# Editing a nanobody against the biopolymer transporter ExbD

Target, ExbD from an Acidobacteriota bacterium (possibly a single domain): MRNRQQSQQSRTIVIQIVWTTNGQPPALKINQENVRWEDLETRLAEIYLKRAEKVAFVRGDADVDFQYVADVIDVAHHAGVERIGLLTEQPESGGE

Starting nanobody: QVQLVESGGGLVQAGGSLRLSCAASGRTSSINLMGWFRQAQGKEREFVATIIVKVGSAYYTNSVKGRFTISRDDATNTVYLQMNSLKPEDTAIYYCAAITRLDGVVLQEPSSYNYWGQGTQVTVSS

Modelled complex:
């Protein structure tokens, strides 16, 4: 017996903040798709026009300055996201 | 351990203002977010506002935007909620809450906050 998912919104939105090198601003992805910082708000607004649940998760690489996480949260909030989750790696994986 | 103590609640007429305070003590350097929730009689505890301690960014539920302001005094580890243009629907017990760990948290969910104050009553008469 198979049960197919017929939901129009079958995938949770995860905004990834990907560390880059040499003090460059981090890169951004929405569910594996690259997005520029200047396009983030518009792209999220387009996504959430189609969705009943206004939920997003933000994941920053371990080396990403937390100010960038806060900036992404701000943009998501302005784009109409109502609930914002944080997905973080365990920051003390190095174990000193 | 973190301890949170609210103050500033009371009775006010509609259109009035109150300022709530939440003083944090103990291991306050571990606090990543501090915020306010409220619970009206017969309703579930709901998100009001939160502030990211490290950077000062603030987030609000829609019904209080433009009327409430959350702020923090870094020197005293005290968070304030300035409540203006109060309405009878703002009547609730207001709780201060803190997050000390960021893994798997949702900023607007009470279950993400692992330290809580005892609450302060705010009553807005019409």
């Amino acid at each position: 017996m198979r049960n197919r998912q017929q939901s129009q919104q079958s995938r949770t939105i995860v905004i990834q903040i990907v560390w880059t090198t040499n003090g460059q601003p981090p890169a951004l992805k929405i569910n594996q798709e690259n997005v520029r910082w200047e396009d983030l708000e518009t792209r999220l607004a387009e996504i959430y026009l189609k969705r009943a649940e206004k939920v997003a998760f933000v994941r920053g690489d371990a080396d990403v300055d937390f100010q960038y996480v806060a900036d992404v949260i701000d943009v998501a909030h302005h784009a109409g996201v109502e609930r914002i989750g944080l997905l973080t790696e365990q920051p003390e994986s190095g174990g000193e | 351990q973190v301890q949170l103590v609210e103050s500033g609640g009371g009775l006010v007429q509609a259109g009035g203002s109150l300022r709530l305070s939440c003083a944090a003590s103990g291991r306050t350097s571990s606090i990543n977010l501090m915020g306010w929730f409220r619970q009206a009689q017969g309703k579930e505890r709901e998100f009001v506002a939160t502030i990211i301690v490290k950077v000062g960014s603030a987030y609000y539920t829609n019904s209080v935007k433009g009327r409430f302001t959350i702020s923090r005094d870094d020197a005293t580890n005290t968070v304030y909620l300035q409540m203006n243009s109060l309405k009878p629907e703002d009547t609730a017990i207001y709780y201060c809450a803190a997050i000390t760990r960021l893994d798997g948290v949702v900023l607007q969910e009470p279950s993400s906050y692992n330290y809580w104050g005892q609450g302060t009553q705010v009553t807005v008469s019409s």

The target site has a helical part (Phe66, Gln67, Ala70, Ile73, Asp74, His77) and a strand part (Val55 to Phe57, Arg83 to Leu86), bordered by loop residues Glu82, Thr88 and Glu89. The binder's CDR2 lies against the helical part, while CDR3 pairs backbone to backbone with target Ile84 and Leu86.

All structures and binding outcomes here come from computation, not measurement. Numbering is sequential along each chain and follows no antibody scheme. Each design edits the parent, the best binder so far.

## 1. Tyr59→Leu/Val105→Ile

Binder Tyr59, in CDR2, packs against target Ile73 and Asp74 and hydrogen-bonds to the Ala70 backbone. Binder Val105, in CDR3, touches target Leu86 and pairs with its backbone. With these edits, the binder's predicted hold tightens, and the design becomes the parent.

Leu59 gives up the hydrogen bond and lies against target Ile73 and His77, while Ile105 keeps valine's contacts. Binder Lys54 also reaches target Phe66. A better nonpolar fit is plausible at either edited position.

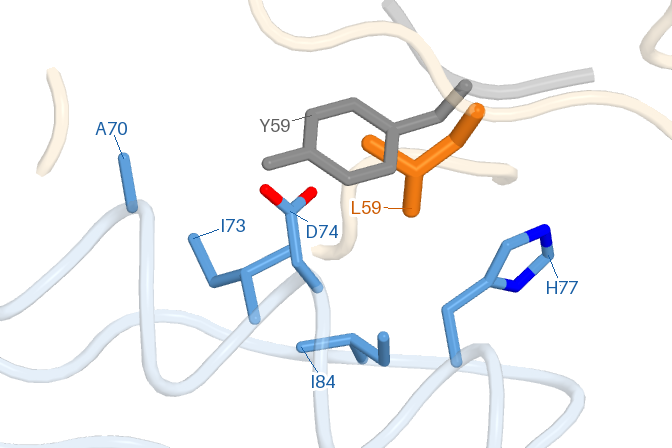
Tyr59→Leu near target Ala70, Ile73, Asp74 and His77, with the old side chain gray, the new one orange and target residues blue. Dashes in these pictures mark polar contacts in a single prediction; the discussion ignores those that don't recur across predictions.

## 2. Val55→Ser/Gly104→Ile

Binder Val55, in CDR2, rests on target Gln67, and binder Gly104, in CDR3, forms a backbone hydrogen bond with target Leu86. The predicted effect is strongly affinity-reducing, and the parent stays.

No reliable complex emerges. Serine may supply too little nonpolar surface, or isoleucine may prevent a backbone shape that glycine allows.

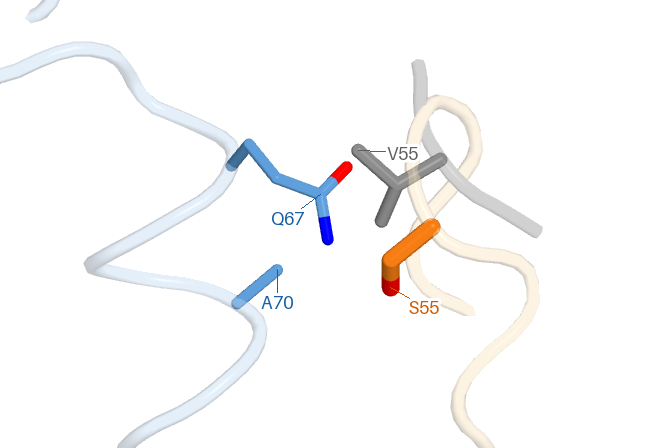
Val55→Ser beside target Gln67 and Ala70.

## 3. Leu59→Ile/Leu107→Phe

Binder Leu59 touches target Ile73 and His77. Binder Leu107, in CDR3, contacts target Ile73 and Leu86 and pairs with the Ile84 backbone. The edits leave a much weaker predicted binder and are dropped.

The binder's position becomes uncertain. Both replacements remain hydrophobic, which suggests that shape matters around target Ile73, though either edit could be responsible.

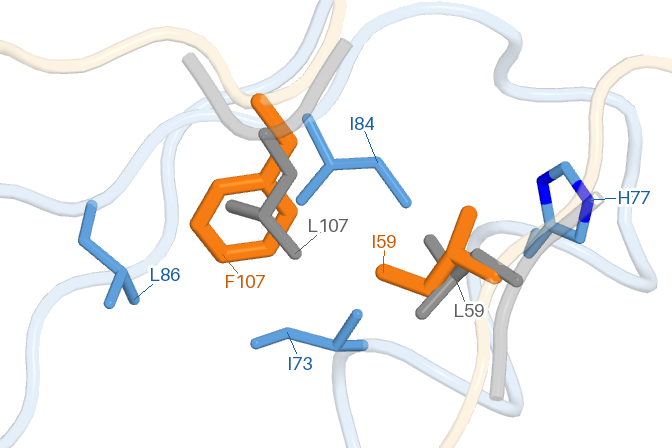
Leu107→Phe and Leu59→Ile among target Ile73, His77, Ile84 and Leu86.

## 4. Leu59→Tyr/Ile105→Met

Binder Leu59 lies on target Ile73 and His77, and binder Ile105 on target Leu86. Once edited, the binder is expected to bind far more loosely, so the parent is retained.

No convincing binding mode is found. This design differs from the start only at position 105, so methionine is suspect. It lacks the β-branching of valine and isoleucine, which favors an extended strand.

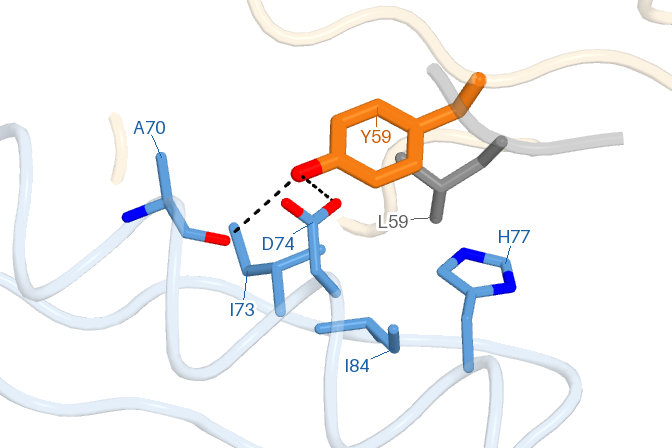
Leu59→Tyr near target Ala70, Ile73, Asp74 and His77.

## 5. Lys54→Asp/Val106→Tyr

Binder Lys54, in CDR2, touches target Phe66, while binder Val106, in CDR3, covers target Phe57, Arg83 and Gly85. With this pair, the modelled hold loosens sharply, and neither edit is kept.

The complex is too uncertain to assign contacts. The charge reversal may be unfavorable, or tyrosine's hydroxyl may lack a partner.

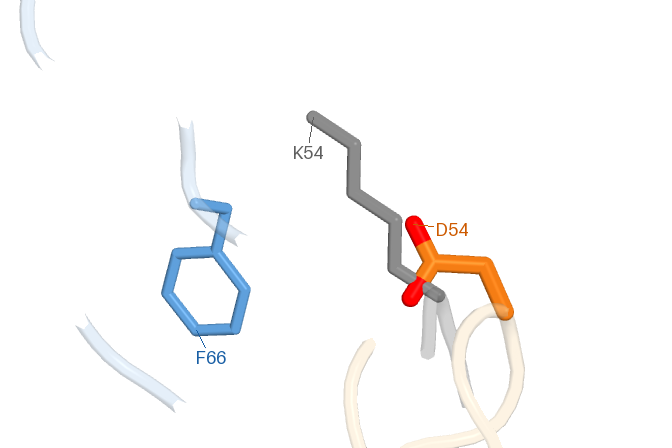
Lys54→Asp near target Phe66, with the variant laid onto the parent's pose.

## 6. Leu59→Arg

Binder Leu59, which packs against target Ile73 and His77, is edited alone. The edit is predicted to reduce affinity severely and is discarded.

The binder has no dependable placement, and here the loss belongs to position 59. A long, charged side chain probably suits this partly nonpolar patch poorly, even with target Asp74 nearby.

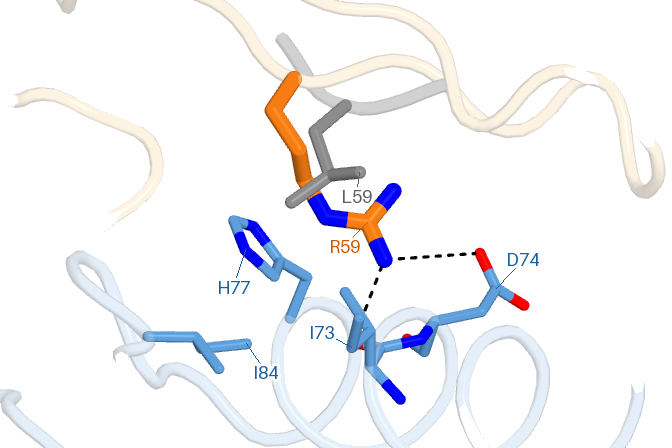
Leu59→Arg among target Ile73, Asp74, His77 and Ile84.

## 7. Gln108→Trp/Glu109→Asp

In CDR3, binder Gln108 hydrogen-bonds to the backbone of target Glu82 and Ile84, and binder Glu109 forms a salt bridge with target Arg83. Both also pack against that arginine. The result is a far weaker predicted binder, and the parent stands.

No trustworthy pose is obtained. Tryptophan replaces a slim amide with a bulky ring and may disrupt the hydrogen bonding, while aspartate shortens the acid's reach.

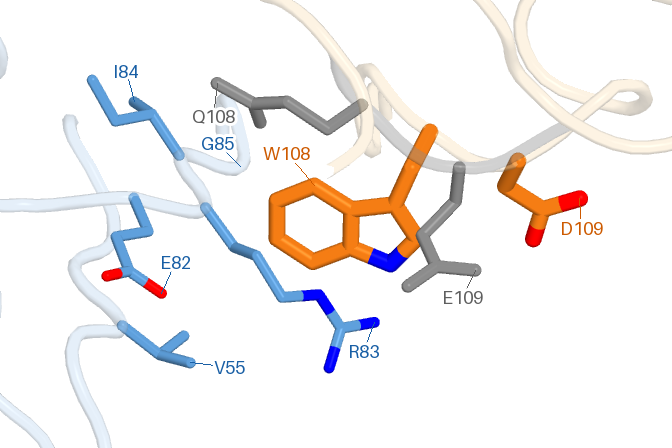
Gln108→Trp and Glu109→Asp near target Glu82, Arg83 and Ile84.

## 8. Leu59→Gln/Glu109→Tyr

Binder Leu59 contacts target Ile73 and His77, and binder Glu109 pairs with target Arg83. This variant is computed to bind much more loosely and is set aside.

Gln59 keeps both contacts and adds a hydrogen bond to target His77, but Tyr109 only grazes target Arg83. Binder Tyr60 loses its backbone hydrogen bond to target His77, and binder Leu107 trades packing on target Ile73 for Ile84. The new hydrogen bond apparently cannot offset the lost salt bridge and these shifts.

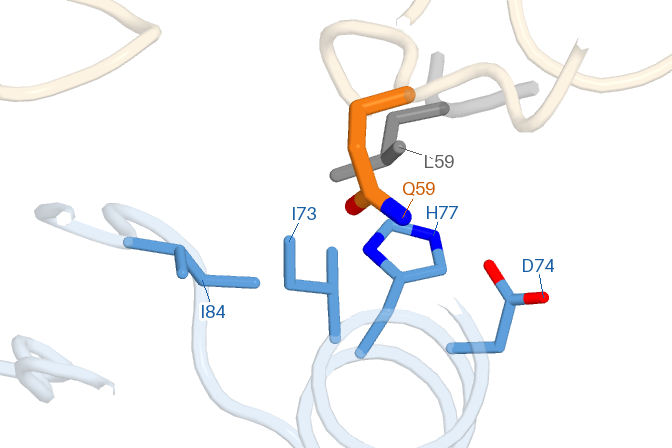
Leu59→Gln among target Ile73, Asp74, His77 and Ile84.

## 9. Asn114→Gln

Binder Asn114, in CDR3, makes no sustained contact with the target. With this edit, the predicted hold tightens, and the design becomes the parent.

Gln114 has no lasting target contact either, so the contacts do not explain the gain.

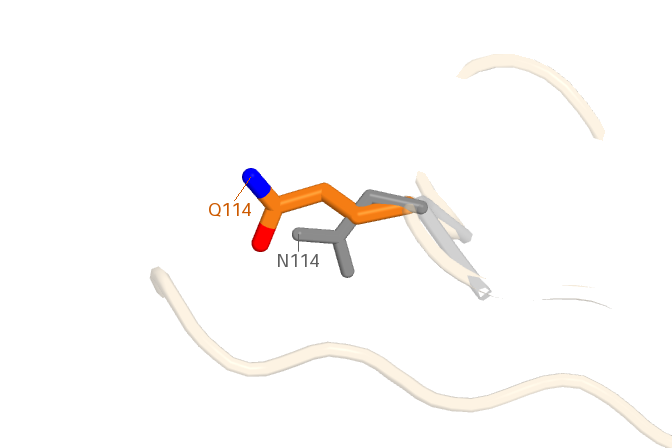
Asn114→Gln, with no target residue close enough to be drawn.

## 10. Ser57→Thr/Val106→Trp

Binder Ser57, in CDR2, only brushes target Ala70. Binder Val106 sits over target Phe57, Arg83 and Gly85. The pair is predicted to enhance affinity, and both edits carry forward.

Thr57 packs against target Asp74. Trp106 keeps valine's contacts and adds target Val55 and Ile84, while binder Glu109 loses its packing on target Arg83 but keeps the salt bridge. The broad indole probably fills space above Gly85, which has no side chain, although Thr57 may share the credit.

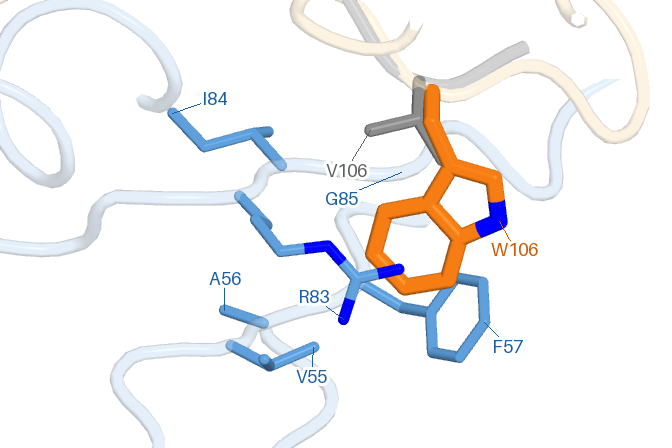
Val106→Trp over target Val55, Phe57, Arg83, Ile84 and Gly85.

## 11. Thr57→Trp/Trp106→Leu

Binder Thr57 touches target Asp74, and binder Trp106 spans the target strands from Val55 and Phe57 to Arg83, Ile84 and Gly85. The edits leave a much weaker predicted binder and are not kept.

Trp57 reaches target Ala70, Ile73 and Asp74, but binder Ile52 loses target Ala70 and Ile73, and binder Val55 also loses Ala70. Leu106 retains only target Phe57 and Gly85. Bulk at 57 may displace its neighbors while the smaller residue at 106 uncovers the strands.

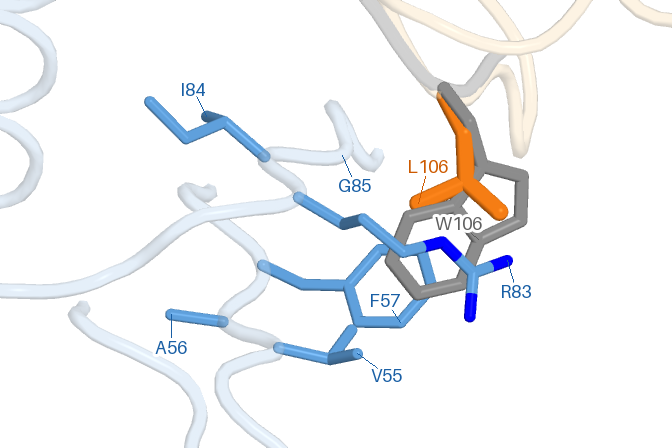
Trp106→Leu over target Val55, Phe57, Arg83, Ile84 and Gly85.

## 12. Gln108→Glu/Glu109→Asp

Binder Gln108 bonds to the backbone of target Glu82 and Ile84, beside the salt bridge from binder Glu109 to target Arg83. With both edits in place, the binder is expected to bind more loosely, and the parent is unchanged.

Asp109 preserves the salt bridge. Glu108 keeps the Ile84 bond and the packing on Arg83 but loses the Glu82 bond, plausibly because a carboxylate cannot donate a hydrogen bond as an amide does.

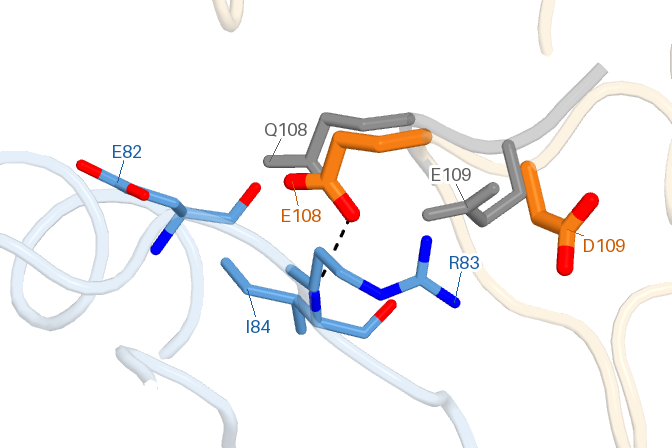
Gln108→Glu and Glu109→Asp beside target Glu82, Arg83 and Ile84.

## 13. Leu59→Phe/Ile105→Val

Binder Leu59 rests on target Ile73 and His77, and binder Ile105 on target Leu86. With these edits, the computed hold loosens greatly, and both are dropped.

Val105 makes the same contacts as isoleucine, whereas Phe59 keeps target His77 but leaves Ile73 for Ile84. That shift suggests a poorer fit for the ring, though the smaller valine may also contribute.

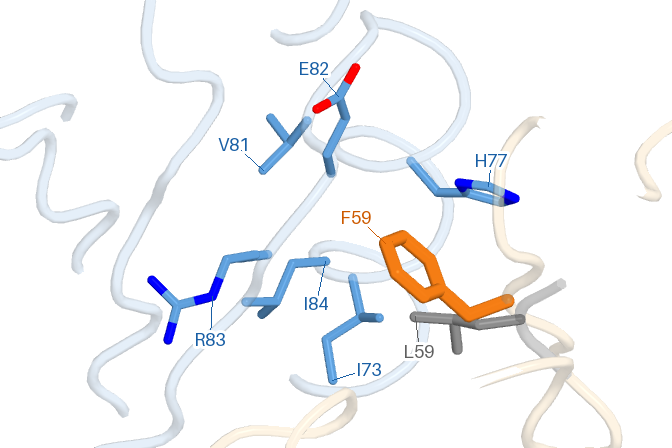
Leu59→Phe near target Ile73, His77 and Ile84.

## 14. Thr57→Ile/Trp106→Phe

Binder Thr57 contacts target Asp74, and binder Trp106 covers the strand surface around target Gly85. The pair is predicted to be roughly affinity-neutral, so the parent stays.

Ile57 adds target Ala70. Phe106 keeps target Phe57, Ile84 and Gly85 but releases Val55 and Arg83. Either both edits are tolerated, or a gain at one offsets a loss at the other.

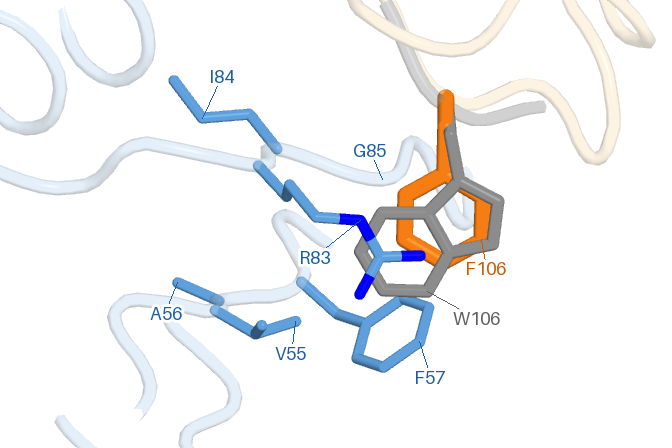
Trp106→Phe over target Val55, Phe57, Arg83, Ile84 and Gly85.

## 15. Asp103→Met

Binder Asp103, in CDR3, makes only glancing contact with target Leu86, Thr88 and Glu89. The edit leaves an about equally good predicted binder and is not carried forward.

Met103 packs against target Thr88 and Gln90. These polar residues at the edge of the site probably offer little reward for hydrophobic contact.

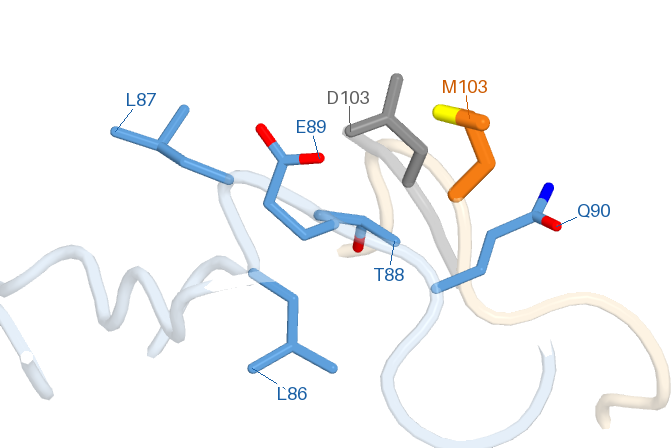
Asp103→Met near target Leu86, Thr88, Glu89 and Gln90.

## 16. Lys54→Glu/Ala58→Val

In this parent, binder Lys54 has no persistent target contact, and binder Ala58, also in CDR2, lightly touches target His77. The edited binder is predicted to bind far more loosely, and the parent is retained.

No credible pose results, and the parent's contacts do not explain why. As in design 5, an acid replaces Lys54, which hints at a charge effect, but both designs carry a second edit.

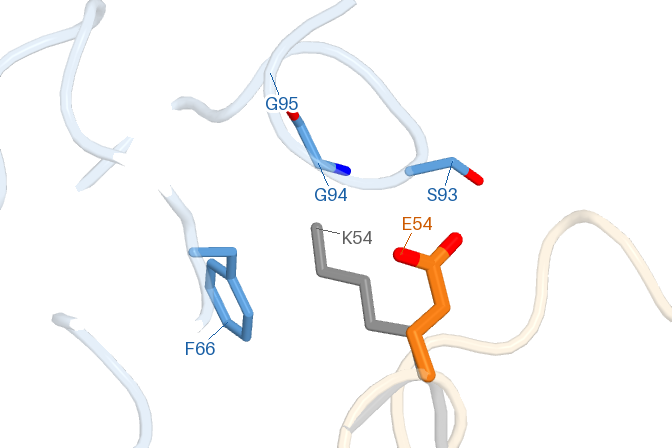
Lys54→Glu near target Phe66, Ser93, Gly94 and Gly95, with the variant laid onto the parent's pose.

## What the target wants from a binder

The best binder is design 10: QVQLVESGGGLVQAGGSLRLSCAASGRTSSINLMGWFRQAQGKEREFVATIIVKVGTALYTNSVKGRFTISRDDATNTVYLQMNSLKPEDTAIYYCAAITRLDGIWLQEPSSYQYWGQGTQVTVSS

It carries Ser57→Thr, Tyr59→Leu, Val105→Ile, Val106→Trp and Asn114→Gln. Its interface is modelled with confidence, and its predicted binding is far stronger than that of the start.

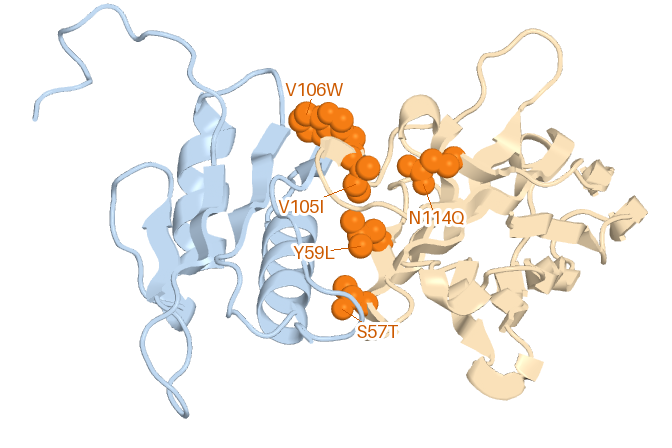
The final complex, with the target pale blue, the binder pale orange and side chains that differ from the start as orange spheres.

Along the target strand, the predictions favor preserving the backbone pairing of binder Gly104, Ile105 and Leu107 with target Leu86 and Ile84. They favor a β-branched residue at binder position 105, tryptophan or phenylalanine at 106 over target Phe57 and Gly85, an amide at 108 for the target backbone, and an acid at 109 for target Arg83.

On the helical part, they favor moderately sized, mostly nonpolar side chains. Binder Ile52, Val55 and Leu102 cover the region of target Phe66, Gln67 and Ala70, threonine or isoleucine at binder 57 meets target Asp74, and binder Leu59 lies on target Ile73 and His77. Gln114 is also favored, for no evident reason.

The predictions argue against arginine at binder position 59, and every other design replacing that leucine also fares much worse. Methionine at 105 looks unfavorable, and at 103 it brings no clear gain. Acids at 54, serine at 55, tyrosine at 109 and added bulk at 58, 104, 107 or 108 also warrant caution, as does tryptophan at 57, though each is seen only alongside another edit.